# Substitutions in an antibody Fv designed against a BrnT family toxin

The target was a BrnT family toxin from a Chloroflexia bacterium.

Target sequence: MKHDVTPTEVEEVMASDSIVVRQTYKNRLQVTGLTFHGRVLAVVIGPAPDNPRVYYTFSARPASRKERRFYQEQREP

Starting Fv, numbered sequentially along each chain: VH: QVQLVESGGGVVQPGRSLRLSCAASGFTFSNYGMHWVRQTPDRGLEWVAIIKQGGVDIFYADSVKGRFTISRDNYKNTLYLQMNSLRAEDTAVYFCARDLTRNLLSPVMAYWGQGTLVTVSS VL: DIQMTQSPSTLSASVGDRVTITCRASQSISNYLAWYQQKPGKAPKLLIYKASTLHTGVPSRFSGSGSGTEFTLTISGLQPDDFVTYYCLQYYTKSTFGQGTKVEIK

Modelled complex:
Amino acid sequence: MKHDVTPTEVEEVMASDSIVVRQTYKNRLQVTGLTFHGRVLAVVIGPAPDNPRVYYTFSARPASRKERRFYQEQREP
Amino acid sequence: QVQLVESGGGVVQPGRSLRLSCAASGFTFSNYGMHWVRQTPDRGLEWVAIIKQGGVDIFYADSVKGRFTISRDNYKNTLYLQMNSLRAEDTAVYFCARDLTRNLLSPVMAYWGQGTLVTVSS
Amino acid sequence: DIQMTQSPSTLSASVGDRVTITCRASQSISNYLAWYQQKPGKAPKLLIYKASTLHTGVPSRFSGSGSGTEFTLTISGLQPDDFVTYYCLQYYTKSTFGQGTKVEIK
Repeated sequence: MKHDVTPTEVEEVMASDSIVVRQTYKNRLQVTGLTFHGRVLAVVIGPAPDNPRVYYTFSARPASRKERRFYQEQREP
Repeated sequence: QVQLVESGGGVVQPGRSLRLSCAASGFTFSNYGMHWVRQTPDRGLEWVAIIKQGGVDIFYADSVKGRFTISRDNYKNTLYLQMNSLRAEDTAVYFCARDLTRNLLSPVMAYWGQGTLVTVSS
Repeated sequence: DIQMTQSPSTLSASVGDRVTITCRASQSISNYLAWYQQKPGKAPKLLIYKASTLHTGVPSRFSGSGSGTEFTLTISGLQPDDFVTYYCLQYYTKSTFGQGTKVEIK
């Protein structure tokens, strides 16, 4: 079963300087990143009009093993 | 070691089109938001457009919306600006710029190319 | 779009002076404000972001303050290389620059 992801954890990932972003559907992106306590999340977002800093959040969950591996490969030192 | 090199500037008549390129190296291009900014001696700096990491989130300054198209090719590590229906007021040096970090919520430009001159004149 | 009004347009000063440059936003931009320096013939250089955070490698004589609608760049102890042009930029929404401030030697 998935662990609950809190709004605070989502905010921590979205505010991170070292996220990994992938397109998952035409207008949706998946952001993979760390929470403050080291939990790796996958957050699905969509665009907001007229503001490059604003996104709609559709879902958030713990990252899969494959997603965690991809995130580690793309991290900056 | 971040390097951005613009090209494709030149002299063109009003109403014509021009395509600018920005070749990127020294970083993982697909991980960063990218911008175009233009400058004239009289008007200073003007932000033109941003394209985000996923390539689908695109925003334009009102002055160019509907005439200019920003795009990116993450395989070629290249940013583009297609400029259509050019006007005299589009005459400027055009810079490409990269965001400081990967942070989607903080699109602040930190690394810039040298610029390429576009002159729109009859 | 958010308009940025920068003042003064031109500032005359001497080496060693303390100067301030002001930007006002047409609506609140929280702390989403950056300062750039530009030398003639060069691309802009990021000095400060988040209103007050000094970018890596920027000398400590540069400082920024403010939030909401009013922001200042302060240069304490002007050096010869500081007599160039400065721009503010809001990045709260679609970015807009101030019109610039040229700092000239008196």

All structures and effects on binding were computed predictions, and none was measured.

## CDR-H2 and CDR-L3 beside target P52

With heavy-chain K52R, predicted binding stayed put. Lysine in this CDR-H2 position hydrogen-bonded to the backbone of target P52. Arginine kept that bond and also packed against the proline, while heavy-chain V56 reached target N27. Either long, basic side chain apparently served as the donor. The parent sequence, meaning the best design so far, was retained.

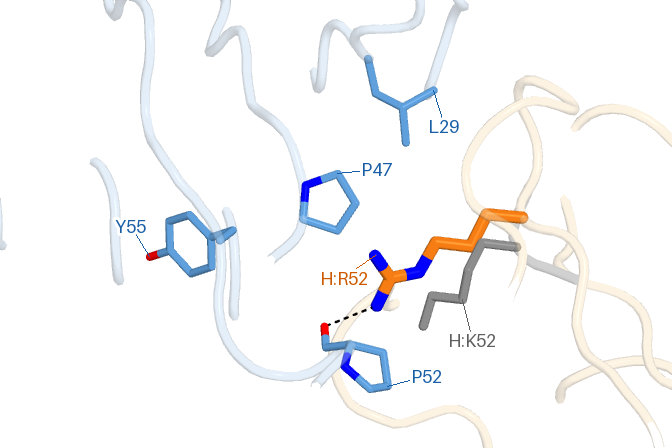
Heavy-chain K52R near target L29, P47, P52 and Y55, with the old side chain gray, the new one orange and target residues blue. Here and below, any dashes link polar atoms that lie close in one sampled model; the text follows the consensus of the predictions, so the two can differ.

Given light-chain K94N, the design was expected to fall far short of the parent sequence. The CDR-L3 lysine only grazed target D50 and P52, yet the variant could not be placed reliably on the target. Lost charge attraction to D50 may have contributed, but such faint contacts did not explain the size of the drop.

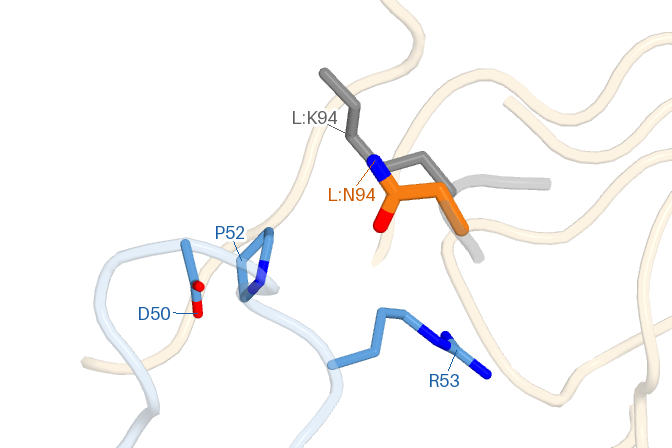
Light-chain K94N with target D50, P52 and R53.

## CDR-H3 along target D17 to I19

Heavy-chain R102Y greatly worsened predicted binding. The arginine formed a salt bridge with target E76, hydrogen-bonded to the backbones of target I19 and Q74, packed against S18, I19 and E76, and paired its own backbone with that of D17. The variant gave no dependable bound structure. A neutral, rigid ring presumably could not replace a flexible cation with several hydrogen-bond donors.

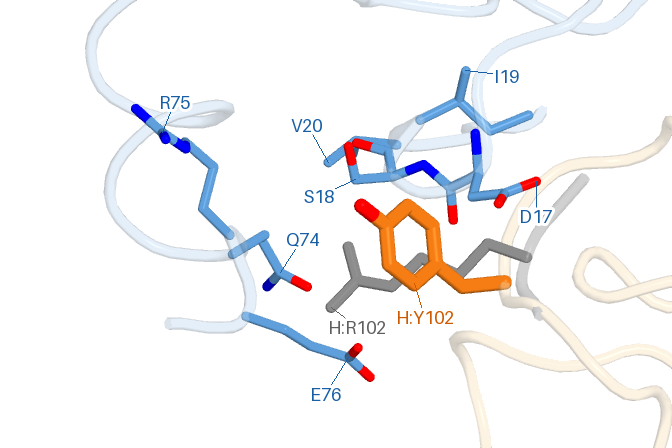
Heavy-chain R102Y, laid onto the parent's pose, with target D17 to V20 and Q74 to E76.

## CDR-L3 at target R53

As for light-chain Y92D, the Fv was predicted to bind about as well as before. Tyrosine packed against target R53 and hydrogen-bonded to it through the backbone. Aspartate traded the packing for a salt bridge, with backbone hydrogen bonds to target N51 and R53. Despite further contacts nearby, including a backbone bond from light-chain Y91 to R53, there was no net gain, and the tyrosine stayed.

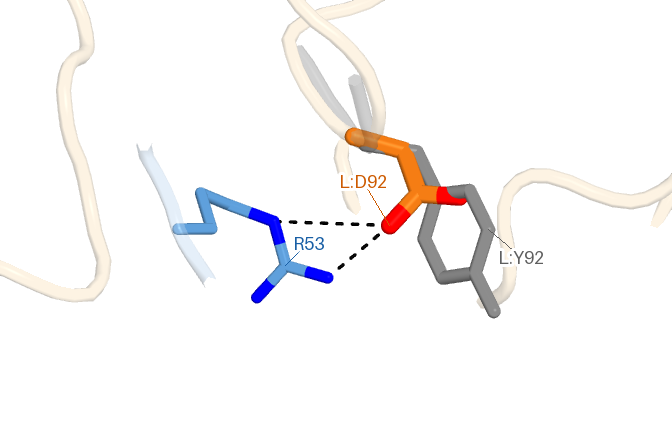
Light-chain Y92D with target R53.

For light-chain Y92F, the prediction was again no real difference. Phenylalanine still packed against target R53 but lacked the backbone hydrogen bond. Heavy-chain V56 gained contact with target N27, and heavy-chain L104 lost contact with target V21. The hydroxyl thus seemed dispensable, and the parent sequence was unchanged.

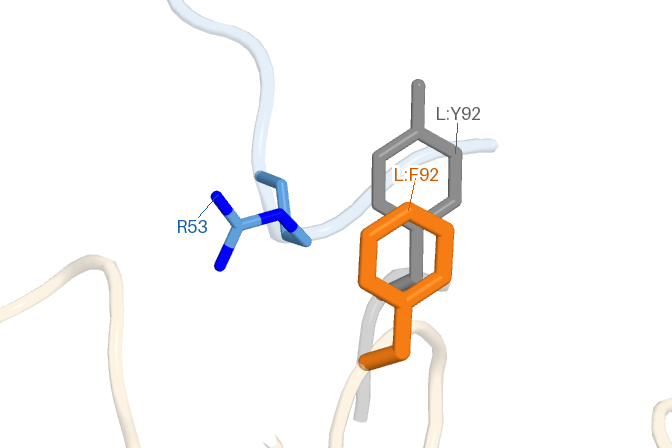
Light-chain Y92F with target R53.

## CDR-H3 and CDR-H2 around target Y55

Against the target, the heavy-chain L104R form was predicted to perform far worse than the parent sequence. The CDR-H3 leucine rested on a hydrophobic patch made of target I19, V21 and Y55. With arginine, the binding arrangement became uncertain, probably because burying a charge there would cost hydration without supplying an acidic partner.

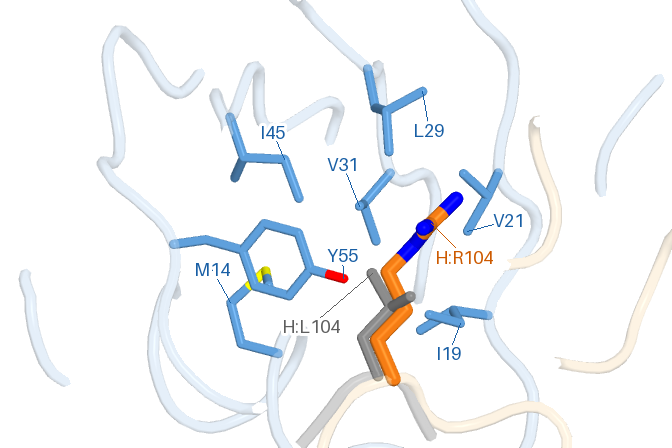
Heavy-chain L104R, laid onto the parent's pose, with target M14, I19, V21, L29, V31, I45 and Y55.

With heavy-chain K52S, predicted binding went down sharply, and no convincing complex emerged. Serine can donate a hydrogen bond, but it was probably too short to reach the target P52 backbone as lysine and arginine had. It also lacked their charge.

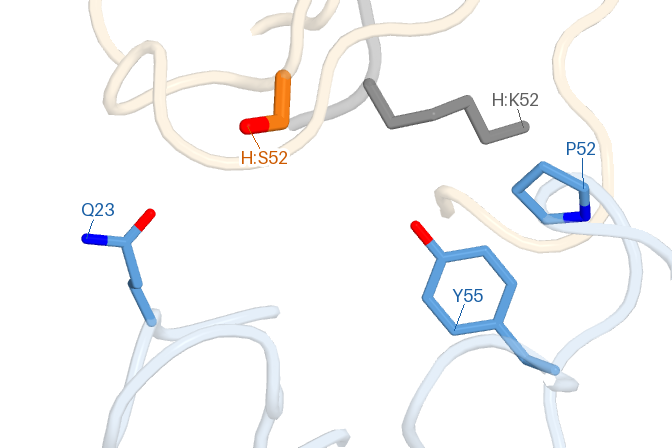
Heavy-chain K52S with target Q23, P52 and Y55.

## CDR-L1 at target R53

Given light-chain Y32D, the design was expected to surpass the parent sequence. Tyrosine hydrogen-bonded to and packed against target R53, whereas aspartate formed a salt bridge with it. CDR-H2 also engaged further: heavy-chain K52 bonded to target Y55, V56 packed on target P47, and D57 packed on target Y55. Heavy-chain T101 lost its hydrogen bond to target D17.

Because a salt bridge to R53 from light-chain position 92 had brought no benefit, the gain probably depended on where the charge sat or on the accompanying adjustments. This design became the parent sequence.

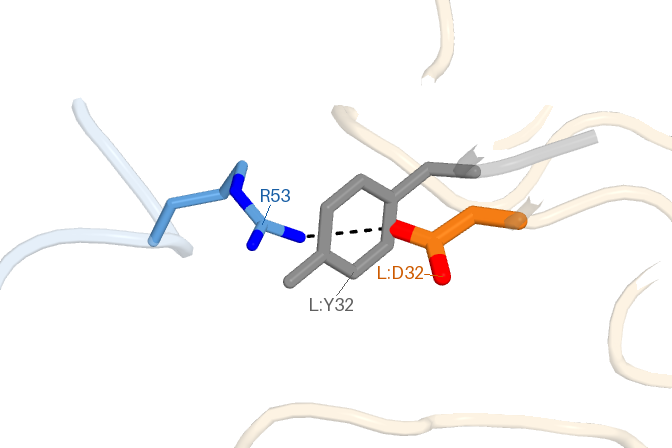
Light-chain Y32D with target R53.

## CDR-H1 near target E76

Heavy-chain F27V left predicted binding essentially alone. Phenylalanine had no persistent target contact, while valine packed against target E76. A small nonpolar side chain touching a charged one probably offered little, and the substitution was not carried forward.

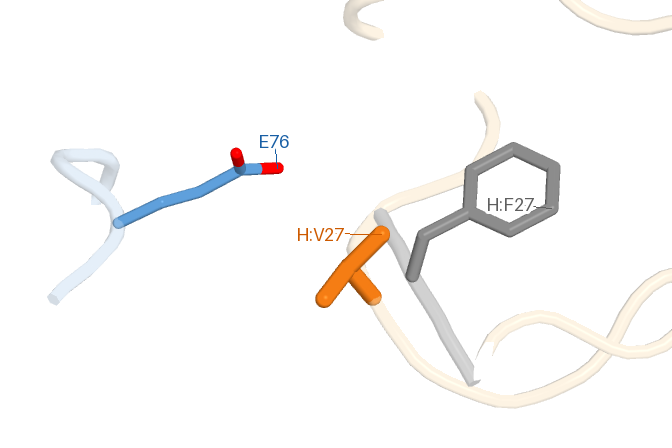
Heavy-chain F27V with target E76.

## CDR-H3 and the acidic residues of the target

As for heavy-chain L105R, the Fv ended up binding better in the prediction. In the parent sequence, leucine packed against target R53 and Y55. Arginine kept the Y55 contact, packed against M14 and formed a salt bridge with E11 on the target helix. Unlike at neighboring position 104, it found an acidic partner while its aliphatic stem could still pack. The substitution joined light-chain Y32D in the parent sequence.

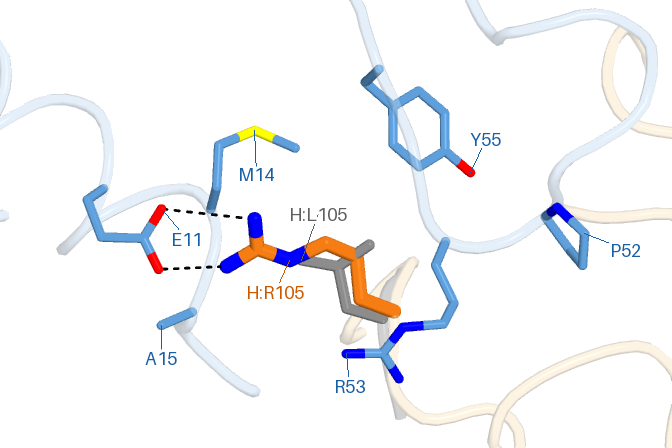
Heavy-chain L105R with target E11, M14, A15, P52, R53 and Y55.

For heavy-chain R102N, the prediction was far weaker binding. Asparagine packed against target S18 and I19 and hydrogen-bonded to their backbones, but the E76 salt bridge and the position's backbone bonds with target D17 and Q74 were gone. Heavy-chain N31 also shifted its bond to the backbone of target Q74. Together with the tyrosine result, this suggested that polarity was insufficient without arginine's reach and charge.

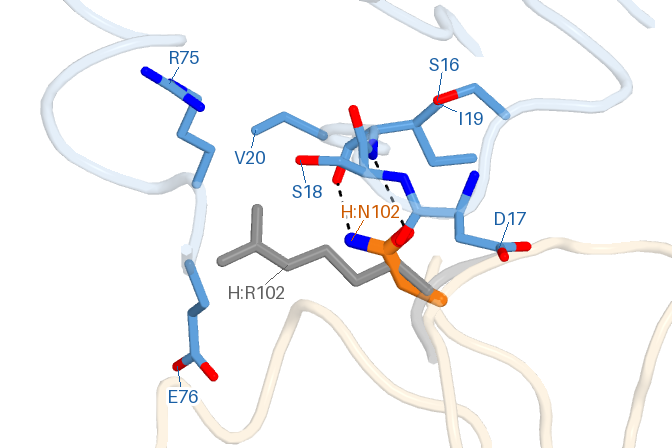
Heavy-chain R102N with target S16 to V20, R75 and E76.

## CDR-H2 along the target strands

Against the target, the heavy-chain G55E form was predicted to outperform the parent sequence. Glycine made no lasting contact, whereas glutamate engaged target Q23 through a backbone hydrogen bond. Heavy-chain F59 gained packing on target P49, and heavy-chain V56 left target L29 and P47. With no salt bridge formed, the benefit may have come from a repositioned or less flexible loop. The substitution was carried forward.

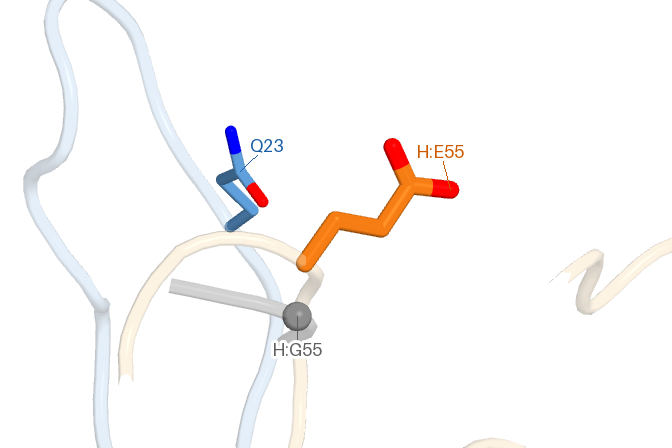
Heavy-chain G55E with target Q23.

With heavy-chain K52I, predicted binding fell steeply. Lysine by then hydrogen-bonded to both target Y55 and the P52 backbone. Isoleucine made neither bond and packed against target L29 and Y55 instead. Heavy-chain V56 regained target L29 and P47, but heavy-chain L104 lost target V21 and light-chain Y92 lost target R53. Hydrophobic packing apparently could not replace a long, charged donor.

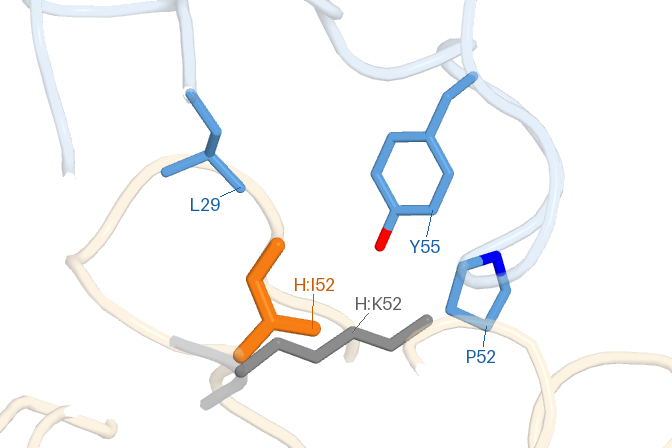
Heavy-chain K52I with target L29, P52 and Y55.

## CDR-H3 at the target helix

Given heavy-chain R105Q, the design was expected to bind far less well than the parent sequence. The salt bridge to target E11 and packing on M14 gave way to a hydrogen bond with the target R53 backbone and packing on Y55. Heavy-chain F59 also lost target P49. As neither leucine nor glutamine matched arginine, the charge pair was the likely source of its advantage.

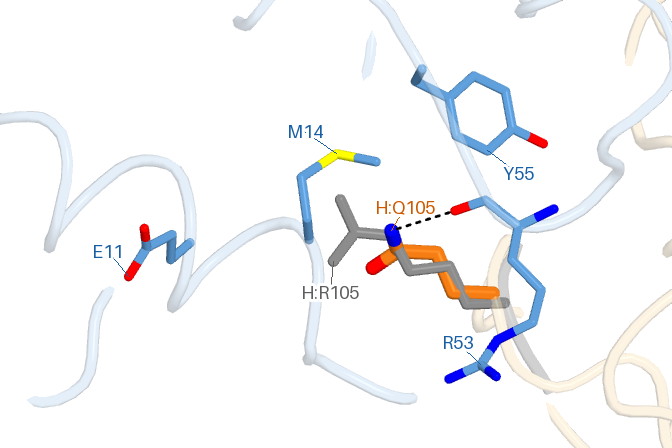
Heavy-chain R105Q with target E11, M14, R53 and Y55.

## CDR-H2 on the target P49 to P52 loop

Heavy-chain F59L worsened predicted binding. Phenylalanine lay against target P49, D50, N51 and P52, while leucine touched only P52. A new bond from heavy-chain N31 to the target V21 backbone did not compensate. The broad aromatic face probably covered this proline-rich loop better than a smaller, branched side chain.

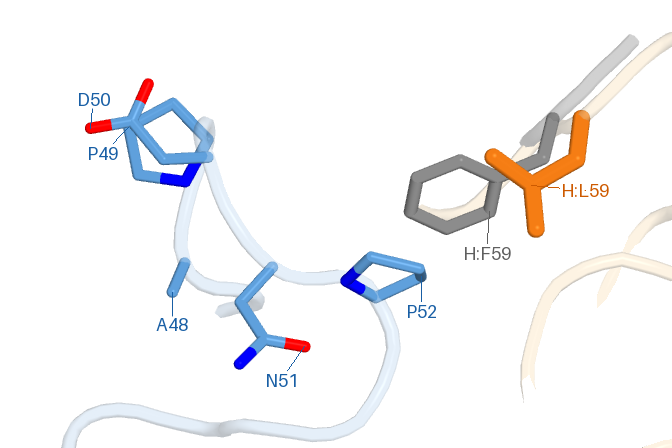
Heavy-chain F59L with target A48, P49, D50, N51 and P52.

## Requirements of the target surface

The best design combined light-chain Y32D with heavy-chain L105R+G55E. It had a confidently modelled interface and was predicted to bind far better than the starting Fv.

Final sequence: VH: QVQLVESGGGVVQPGRSLRLSCAASGFTFSNYGMHWVRQTPDRGLEWVAIIKQGEVDIFYADSVKGRFTISRDNYKNTLYLQMNSLRAEDTAVYFCARDLTRNLRSPVMAYWGQGTLVTVSS VL: DIQMTQSPSTLSASVGDRVTITCRASQSISNDLAWYQQKPGKAPKLLIYKASTLHTGVPSRFSGSGSGTEFTLTISGLQPDDFVTYYCLQYYTKSTFGQGTKVEIK

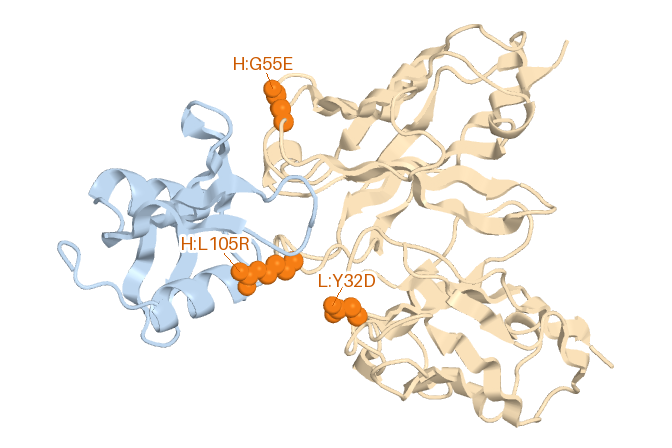
The final complex, with the target pale blue, the Fv pale orange and side chains differing from the start as orange spheres.

The predictions favored a hydrophobic contact flanked by well-placed charges. In CDR-H3, this meant leucine at heavy-chain 104 on target I19, V21 and Y55, between arginines at 102 and 105 that paired with target E76 and E11. In CDR-H2, they favored lysine or arginine at heavy-chain 52 for the target P52 backbone, glutamate over glycine at 55 beside target Q23, and an aromatic ring at 59. In the light chain, they favored aspartate at 32 opposite target R53 and retention of K94. Light-chain 92 and heavy-chain 27 tolerated the substitutions tried.

The changes to avoid, by these predictions, were placing a charge on the hydrophobic patch, shrinking heavy-chain F59, and neutralizing heavy-chain K52, R102 or R105 or light-chain K94, even where the replacement made new contacts of its own.